The target is a DUF6968 domain-containing protein from Polyangium, and the sequence used here may be just one domain of it.

Target sequence: MLVIAEREYEFVFDDARPSEKVWLRVGAPEEKDASKWVLPFEIIGPGQRRMERVFSAVDAVQSLQWGLQMIALELRSLQSSARGKLHFLDEESLGFDPLNIP

The site spans strands and a helical face. The strands supply K36 and the stretch from R49 to A57, while the helical face includes Q62, W66, M70, L73, E74 and L78. Together they present hydrophobic patches, charged side chains and backbone groups available for hydrogen bonding.

Starting design, a 67-residue minibinder: SLKDSDKPLTIKEKEQGIKVLEELIEKSKSKSNKAFFKLQLKELKEAPDGTFLPSAIFIRFFIQQAQ

Predicted structure:
């Protein structure tokens, strides 16, 4: 994947162990078919955790729009499974608003 | 890695996801959103049972929002 955006988080564990870094990396949208594009992304950390996904939409712009919402859901899932909270700019935050589904 | 987000949808979640996506398609006010949900529905229906679907976390989210 060609990385076009990155974000670093501090992962603050629910227990008292030292916090760790988490990286979000977003790749450029990739055309798969005439009406199918994918947004590749990866989430690295805490520890040895690594997630790689591609997310499908009908065009490149839609893959970015809906792909960011999928990323937000995956980051929230990471908080639950790794038992901690993500911090961005020294506050408990993912750093973007989740999509409201009409 | 992330256990819940890596899990395949259960058969019940797939059935619920199909219904929710059909409702979102019907209710969506824009062709853009309809096309997006139709693509998700197609991929959900075509995925073999028990296989991982990258949009599984979206499907679970939509199911929760419909409750």
């Amino acid at each position: 994947m060609l990385v076009i955006a990155e974000r670093e988080y501090e992962f603050v564990f629910d227990d008292a162990r030292p916090s760790e870094k988490v990286w979000l990396r977003v790749g450029a949208p990739e055309e798969k078919d005439a009406s199918k594009w994918v947004l590749p992304f990866e989430i690295i950390g805490p520890g040895q955790r690594r997630m790689e996904r591609v997310f499908s939409a009908v065009d490149a712009v839609q893959s970015l729009q809906w792909g960011l919402q999928m990323i937000a859901l995956e980051l929230r899932s990471l908080q639950s499974s790794a038992r901690g909270k993500l911090h961005f700019l020294d506050e408990e935050s993912l750093g973007f608003d989740p999509l409201n589904i009409p | 890695s992330l256990k819940d987000s890596d899990k395949p949808l259960t058969i019940k979640e797939k059935e619920q996801g199909i219904k929710v996506l059909e409702e979102l398609i019907e209710k969506s006010k824009s062709k853009s959103n309809k096309a997006f949900f139709k693509l998700q529905l197609k991929e959900l229906k075509e995925a073999p049972d028990g296989t991982f679907l990258p949009s599984a976390i979206f499907i679970r989210f939509f199911i929760q929002q419909a409750q």

Each trial mutates the best design so far, called the template, and is compared with it. Nothing here was measured: the structures are computed, and every verdict on binding is inferred from them.

## Trial 1: E43->A

Binder E43, in helix 2, forms a salt bridge with target K36 and a hydrogen bond with target S56. The alanine variant is a poorer predicted binder and is discarded. A43 makes no lasting contact, and binder L39 loses touch with target V58. A methyl group can replace neither polar interaction, which probably explains the decline.

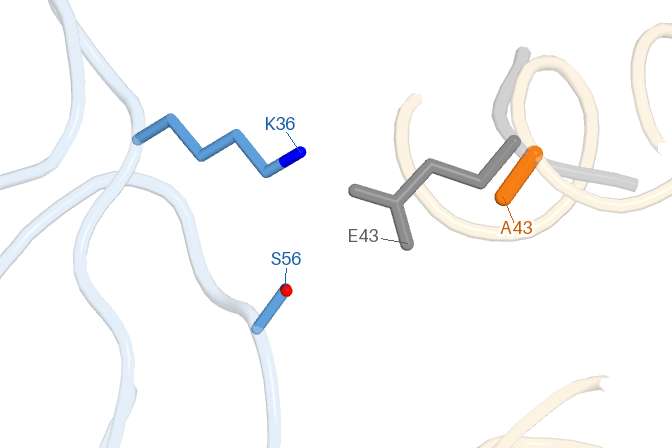
E43->A near target K36 and S56, with the old side chain gray, the new one orange and target residues blue. These views use one predicted model apiece and draw its polar contacts as dashes; the text goes by what most predictions agree on, which may be fewer bonds.

## Trial 2: Q40->W

Also in helix 2, binder Q40 hydrogen-bonds to the backbone of target S56. Tryptophan here gives a far poorer predicted binder. W40 keeps that bond and adds packing against target F55 and M70, but binder S32 loses its hydrogen bond to target Q62, and binder L39 leaves target V58. The large ring may fit only by shifting the helix, so added contacts need not mean a better fit.

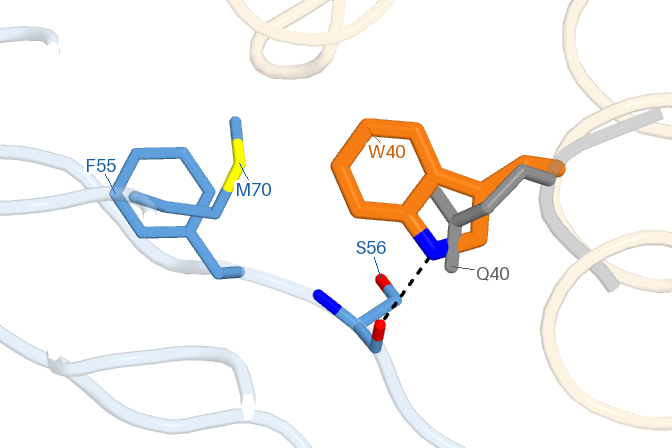
Q40->W with target F55, S56 and M70.

## Trial 3: S55->L

Binder S55 lies in the loop before helix 3 and grazes target M70. With leucine, predicted binding is about the same, so serine stays. L55 only brushes target F55, and binder S5 loses a backbone hydrogen bond to target R53. The added hydrophobic bulk apparently finds little surface to bury.

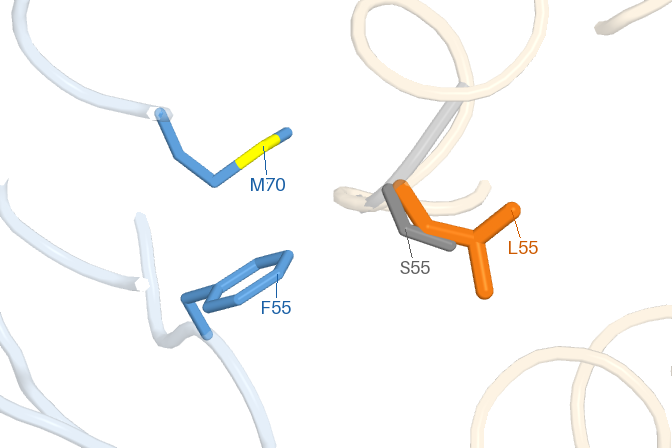
S55->L beside target F55 and M70.

## Trial 4: A35->G

Binder A35, in helix 2, makes glancing contact with target V58. The glycine variant is neither a better nor a poorer predicted binder, and the template stands. G35 remains just within reach of V58, although the contacts of binder S5 with target R53 and binder L39 with target V58 lapse. The methyl group seems to contribute little.

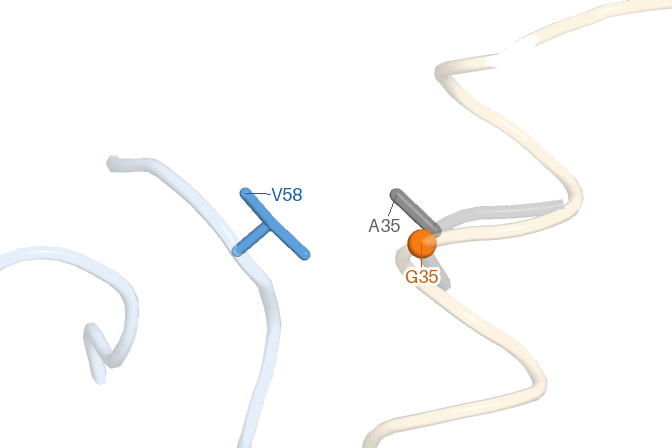
A35->G next to target V58.

## Trial 5: Q40->I

This mutation replaces the binder glutamine that bonds to the backbone of target S56. The result is a poorer predicted binder. I40 makes only faint contact with S56, and binder S32, F36 and I57 lose their contacts with target Q62, F55 and M70, respectively. Isoleucine has no side-chain hydrogen bond donor, but tryptophan kept the bond and fared worse still. The position therefore seems to need a slender, flexible shape as well as a donor.

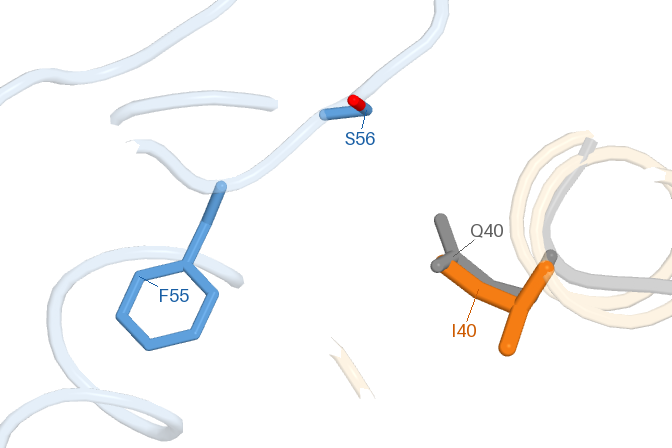
Q40->I with target F55 and S56.

## Trial 6: I57->V

Binder I57, in helix 3, rests against target M70, L73 and E74. Valine makes a comparable predicted binder and is not adopted. V57 reaches the same residues, and binder L2 gains contact with target S77. Either branched hydrophobic side chain appears able to cover this patch.

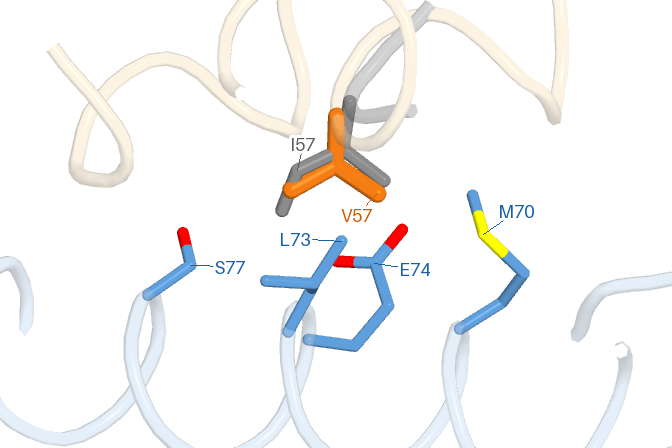
I57->V among target M70, L73, E74 and S77.

## Trial 7: P54->H

Binder P54, in the loop before helix 3, lies only loosely against target R53, V54 and M70. Histidine yields a better predicted binder, which becomes the template. H54 packs against R53 and V54 and hydrogen-bonds to the V54 backbone. Proline has no donor to offer a strand, so the gain plausibly comes from a compact ring that can both pack and bond.

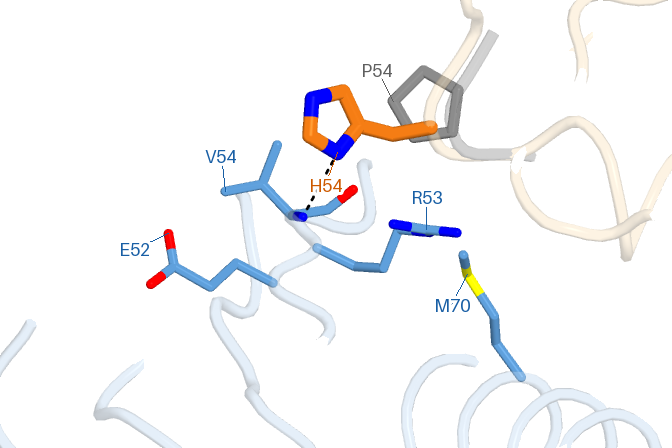
P54->H with target E52, R53, V54 and M70.

## Trial 8: L39->I

From helix 2, binder L39 covers target S56, A57 and V58. Predicted binding is essentially unchanged with isoleucine, and leucine is retained. I39 touches the same stretch, suggesting that a different branching pattern is tolerated when size and hydrophobicity are preserved.

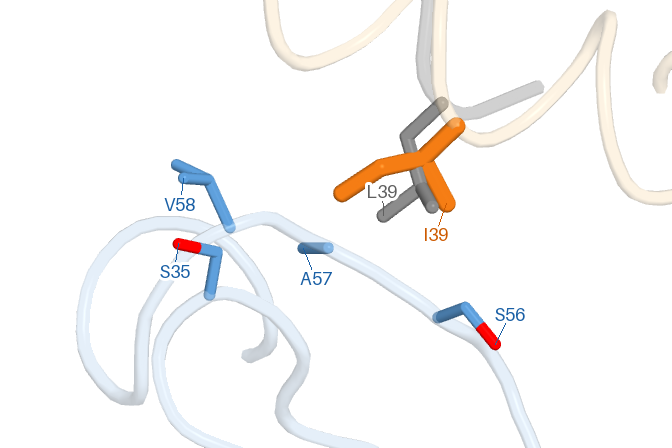
L39->I near target S35, S56, A57 and V58.

## Trial 9: L39->F

The binder leucine over target S56, A57 and V58 now becomes aromatic. This variant is a poorer predicted binder and is set aside. F39 keeps those contacts and also reaches target K36, while binder F37 and Q40 pick up target P102 and F55, respectively. However, binder E43 loses its hydrogen bond to target S56, binder S5 its bond to target S77, and binder F36 its contact with target A57. The ring probably crowds a space that suits leucine or isoleucine.

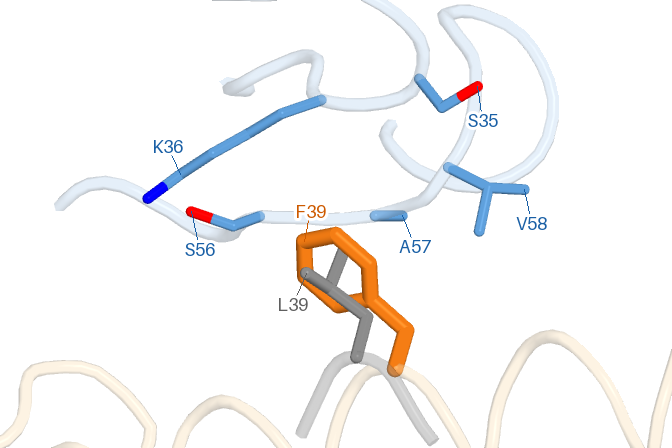
L39->F with target S35, K36, S56, A57 and V58.

## Trial 10: A35->L

Binder A35, which skims target V58, is enlarged to leucine. The variant is an equivalent predicted binder, so alanine remains. L35 still only skims V58, and binder S32 loses its hydrogen bond to target Q62. Since neither shrinking nor enlarging this side chain matters much, it likely lies at the rim of the interface.

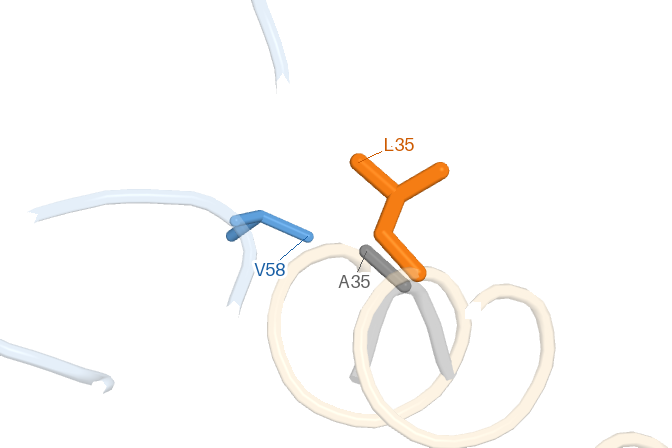
A35->L beside target V58.

## Trial 11: L2->I

In the current template, binder L2 in the N-terminal loop makes a backbone hydrogen bond to target S77. Isoleucine leaves predicted binding much as it was and is not carried forward. I2 keeps the bond, although binder S5 loses its own to S77. An interaction made through the backbone would be expected to survive so conservative a swap.

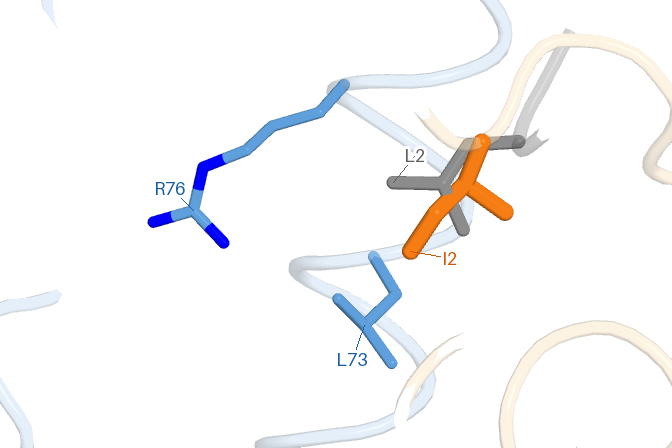
L2->I with target L73 and R76.

## Trial 12: H54->W

Binder H54 lies against target R53 and V54 and bonds to the V54 backbone. Tryptophan produces a far poorer predicted binder, so histidine stays. W54 touches only V54 and makes no hydrogen bond, while binder I57 loses target M70 and binder F58 loses target Q69. The indole is probably too large to place its donor as histidine does, and may displace the start of helix 3.

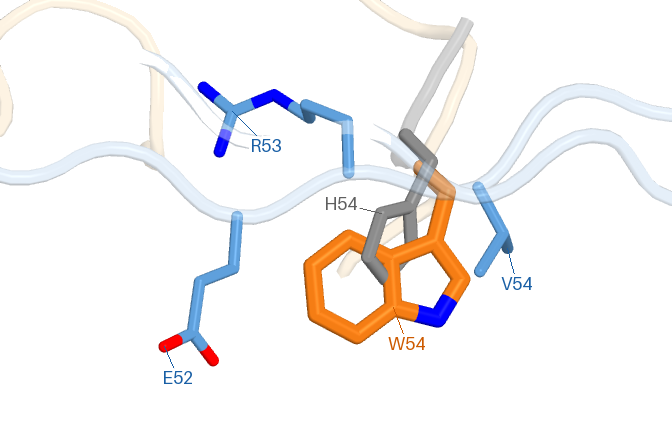
H54->W near target E52, R53 and V54.

## Trial 13: A35->K + F36->P + Q40->R

All these mutations fall in binder helix 2. A35 grazes target V58, F36 sits against target F55, A57, Q62 and W66, and Q40 bonds to the target S56 backbone. The combination is a far poorer predicted binder and is dropped. It cannot be placed reliably on the target, so its contacts are unknown. Proline could disrupt the helix and arginine could crowd position 40, but the effects cannot be separated.

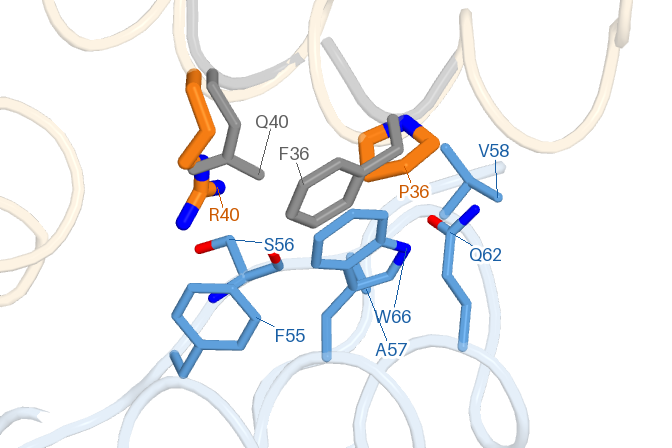
F36->P and Q40->R, with the variant laid onto the earlier design's pose, near target F55, S56, A57, V58, Q62 and W66.

## Trial 14: F36->G

This mutation strips away the binder ring that contacts target F55, A57, Q62 and W66. The glycine variant is a better predicted binder and becomes the template. G36 only brushes target V58, Q62 and W66, but binder N33 now meets target W66 and binder Q40 meets target F55. Meanwhile, binder S32 loses its bond to target Q62, and binder F58 loses target Q69 and M70. The contacts alone do not explain the gain, though removing the ring may let helix 2 settle more comfortably.

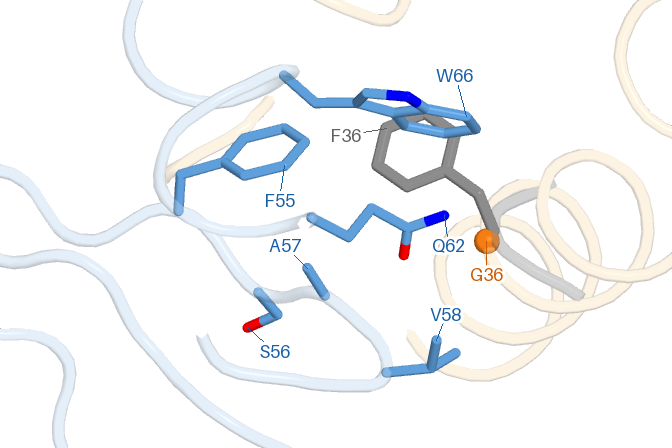
F36->G with target F55, S56, A57, V58, Q62 and W66.

## Trial 15: E43->Y + I57->Q + F61->P

Binder E43 pairs with target K36 and S56. In helix 3, binder I57 contacts target M70, L73 and E74, and binder F61 contacts target L73. Together the mutations give a far poorer predicted binder, and the template is kept. No trustworthy binding arrangement emerges. Removing a salt bridge partner, making a hydrophobic contact polar and putting proline in a helix could each do harm, and none can be singled out.

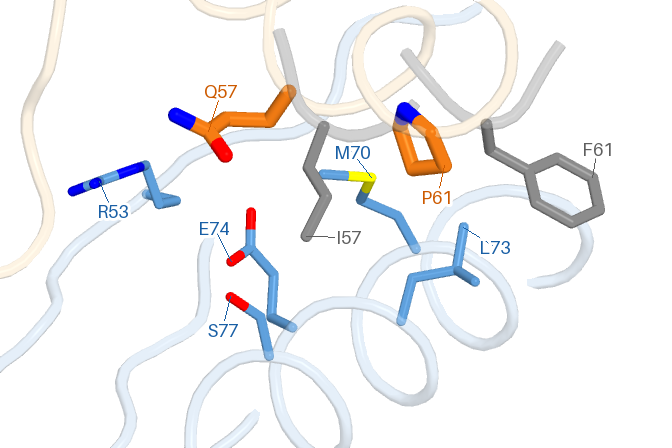
I57->Q and F61->P near target R53, M70, L73, E74 and S77.

## Trial 16: F37->M

Binder F37, in helix 2, leans on target W66. Methionine makes for a poorer predicted binder, so phenylalanine stays. M37 still touches W66, and binder F58 regains target M70, so no lost contact accounts for the result. A rigid aromatic ring may simply complement tryptophan better than a flexible chain does.

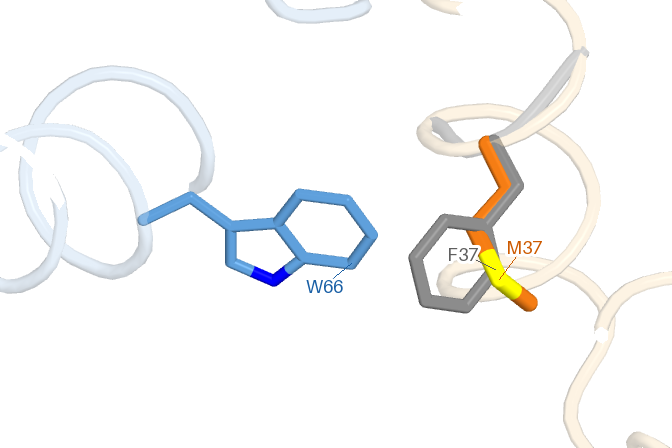
F37->M against target W66.

## Trial 17: T10->S

Binder T10 is a loop residue with no persistent contact with the target. The serine variant is a similar predicted binder and is not kept. S10 also stays clear of the target, and although binder D6 regains a salt bridge with target R53, no net benefit follows. Little change is expected from a conservative mutation outside the interface.

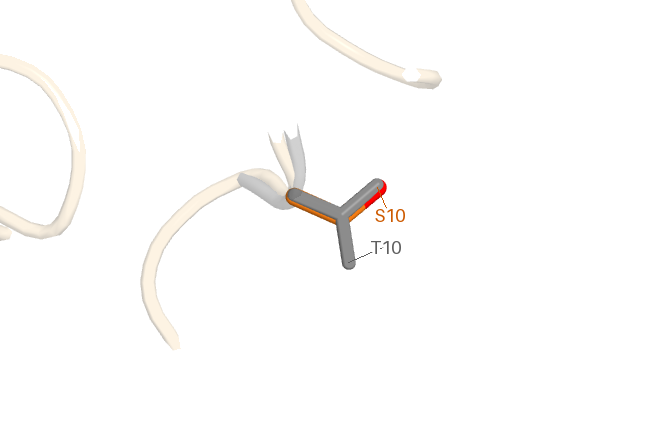
T10->S, with no target residue close enough to be drawn.

## Trial 18: K3->F + S28->T + F61->Q

Binder K3, in the N-terminal loop, touches target S80. Binder S28 is a loop residue without lasting target contact, and binder F61 lies against target L73. The combination is a better predicted binder and becomes the template. F3 nestles against target R49, R50, M51 and L78, T28 remains off the interface, and Q61 still touches L73. Binder L2 trades its backbone bond to target S77 for one to target R49, which it also packs against, and binder S5 gains a hydrogen bond to target R53. The phenyl ring may anchor the loop on methionine, leucine and the aliphatic parts of the arginines, but no variant isolates its contribution.

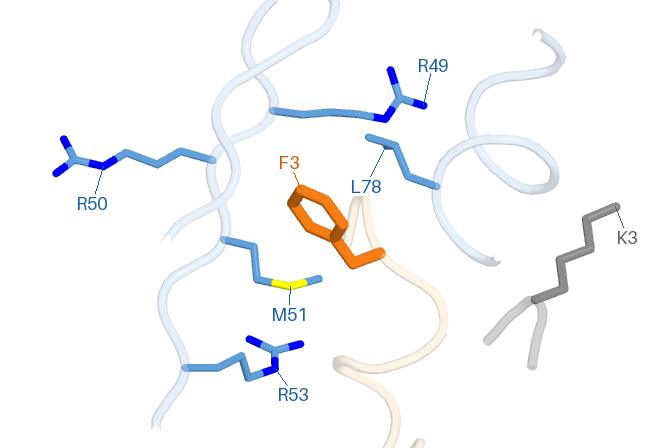
K3->F, with the old binder laid onto the new pose, among target R49, R50, M51, R53 and L78.

## What the predictions favor

The best design overall carries K3->F + S28->T + F36->G + P54->H + F61->Q. It is a far better predicted binder than the starting design, and its interface is modelled with confidence.

Final design: SLFDSDKPLTIKEKEQGIKVLEELIEKTKSKSNKAGFKLQLKELKEAPDGTFLHSAIFIRQFIQQAQ

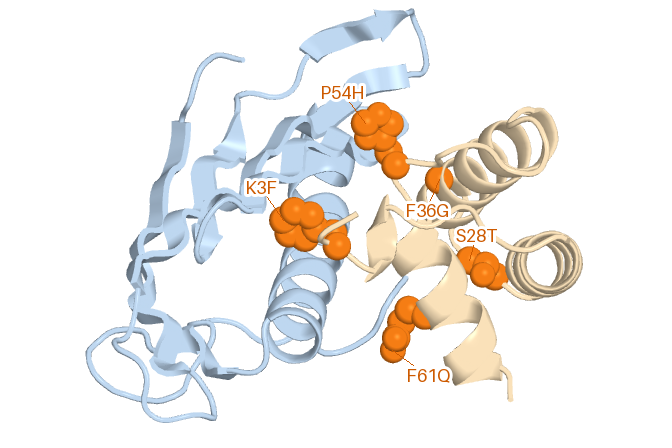
The final complex, with the target pale blue, the binder pale orange and side chains that differ from the start as orange spheres.

Along the target's strands, the predictions favor polar side chains of well-matched size. These are glutamate at binder position 43 for target K36 and S56, glutamine at 40 for the S56 backbone, and histidine at 54 for target R53 and the V54 backbone. Binder position 39 suits leucine or isoleucine, and position 36 does better with glycine than with phenylalanine.

On the target's helical face, the predictions favor phenylalanine at binder position 37 against W66, and isoleucine or valine at 57 against M70, L73 and E74. Binder F58 adds contact with target F55, W66 and M70, although it was never varied. In the binder's N-terminal loop, L2, S5 and D6 engage target R49, R53 and E74, while F3 covers target M51 and L78. Support for binder F3 and Q61 comes only from a combined change.

Binder positions 10, 35 and 55 appear indifferent to the substitutions tried singly. The changes to avoid are tryptophan at 40 or 54, isoleucine at 40, phenylalanine at 39, methionine at 37 and removal of the acid at 43. Proline within the contacting helices is also suspect, though it appeared only alongside other mutations.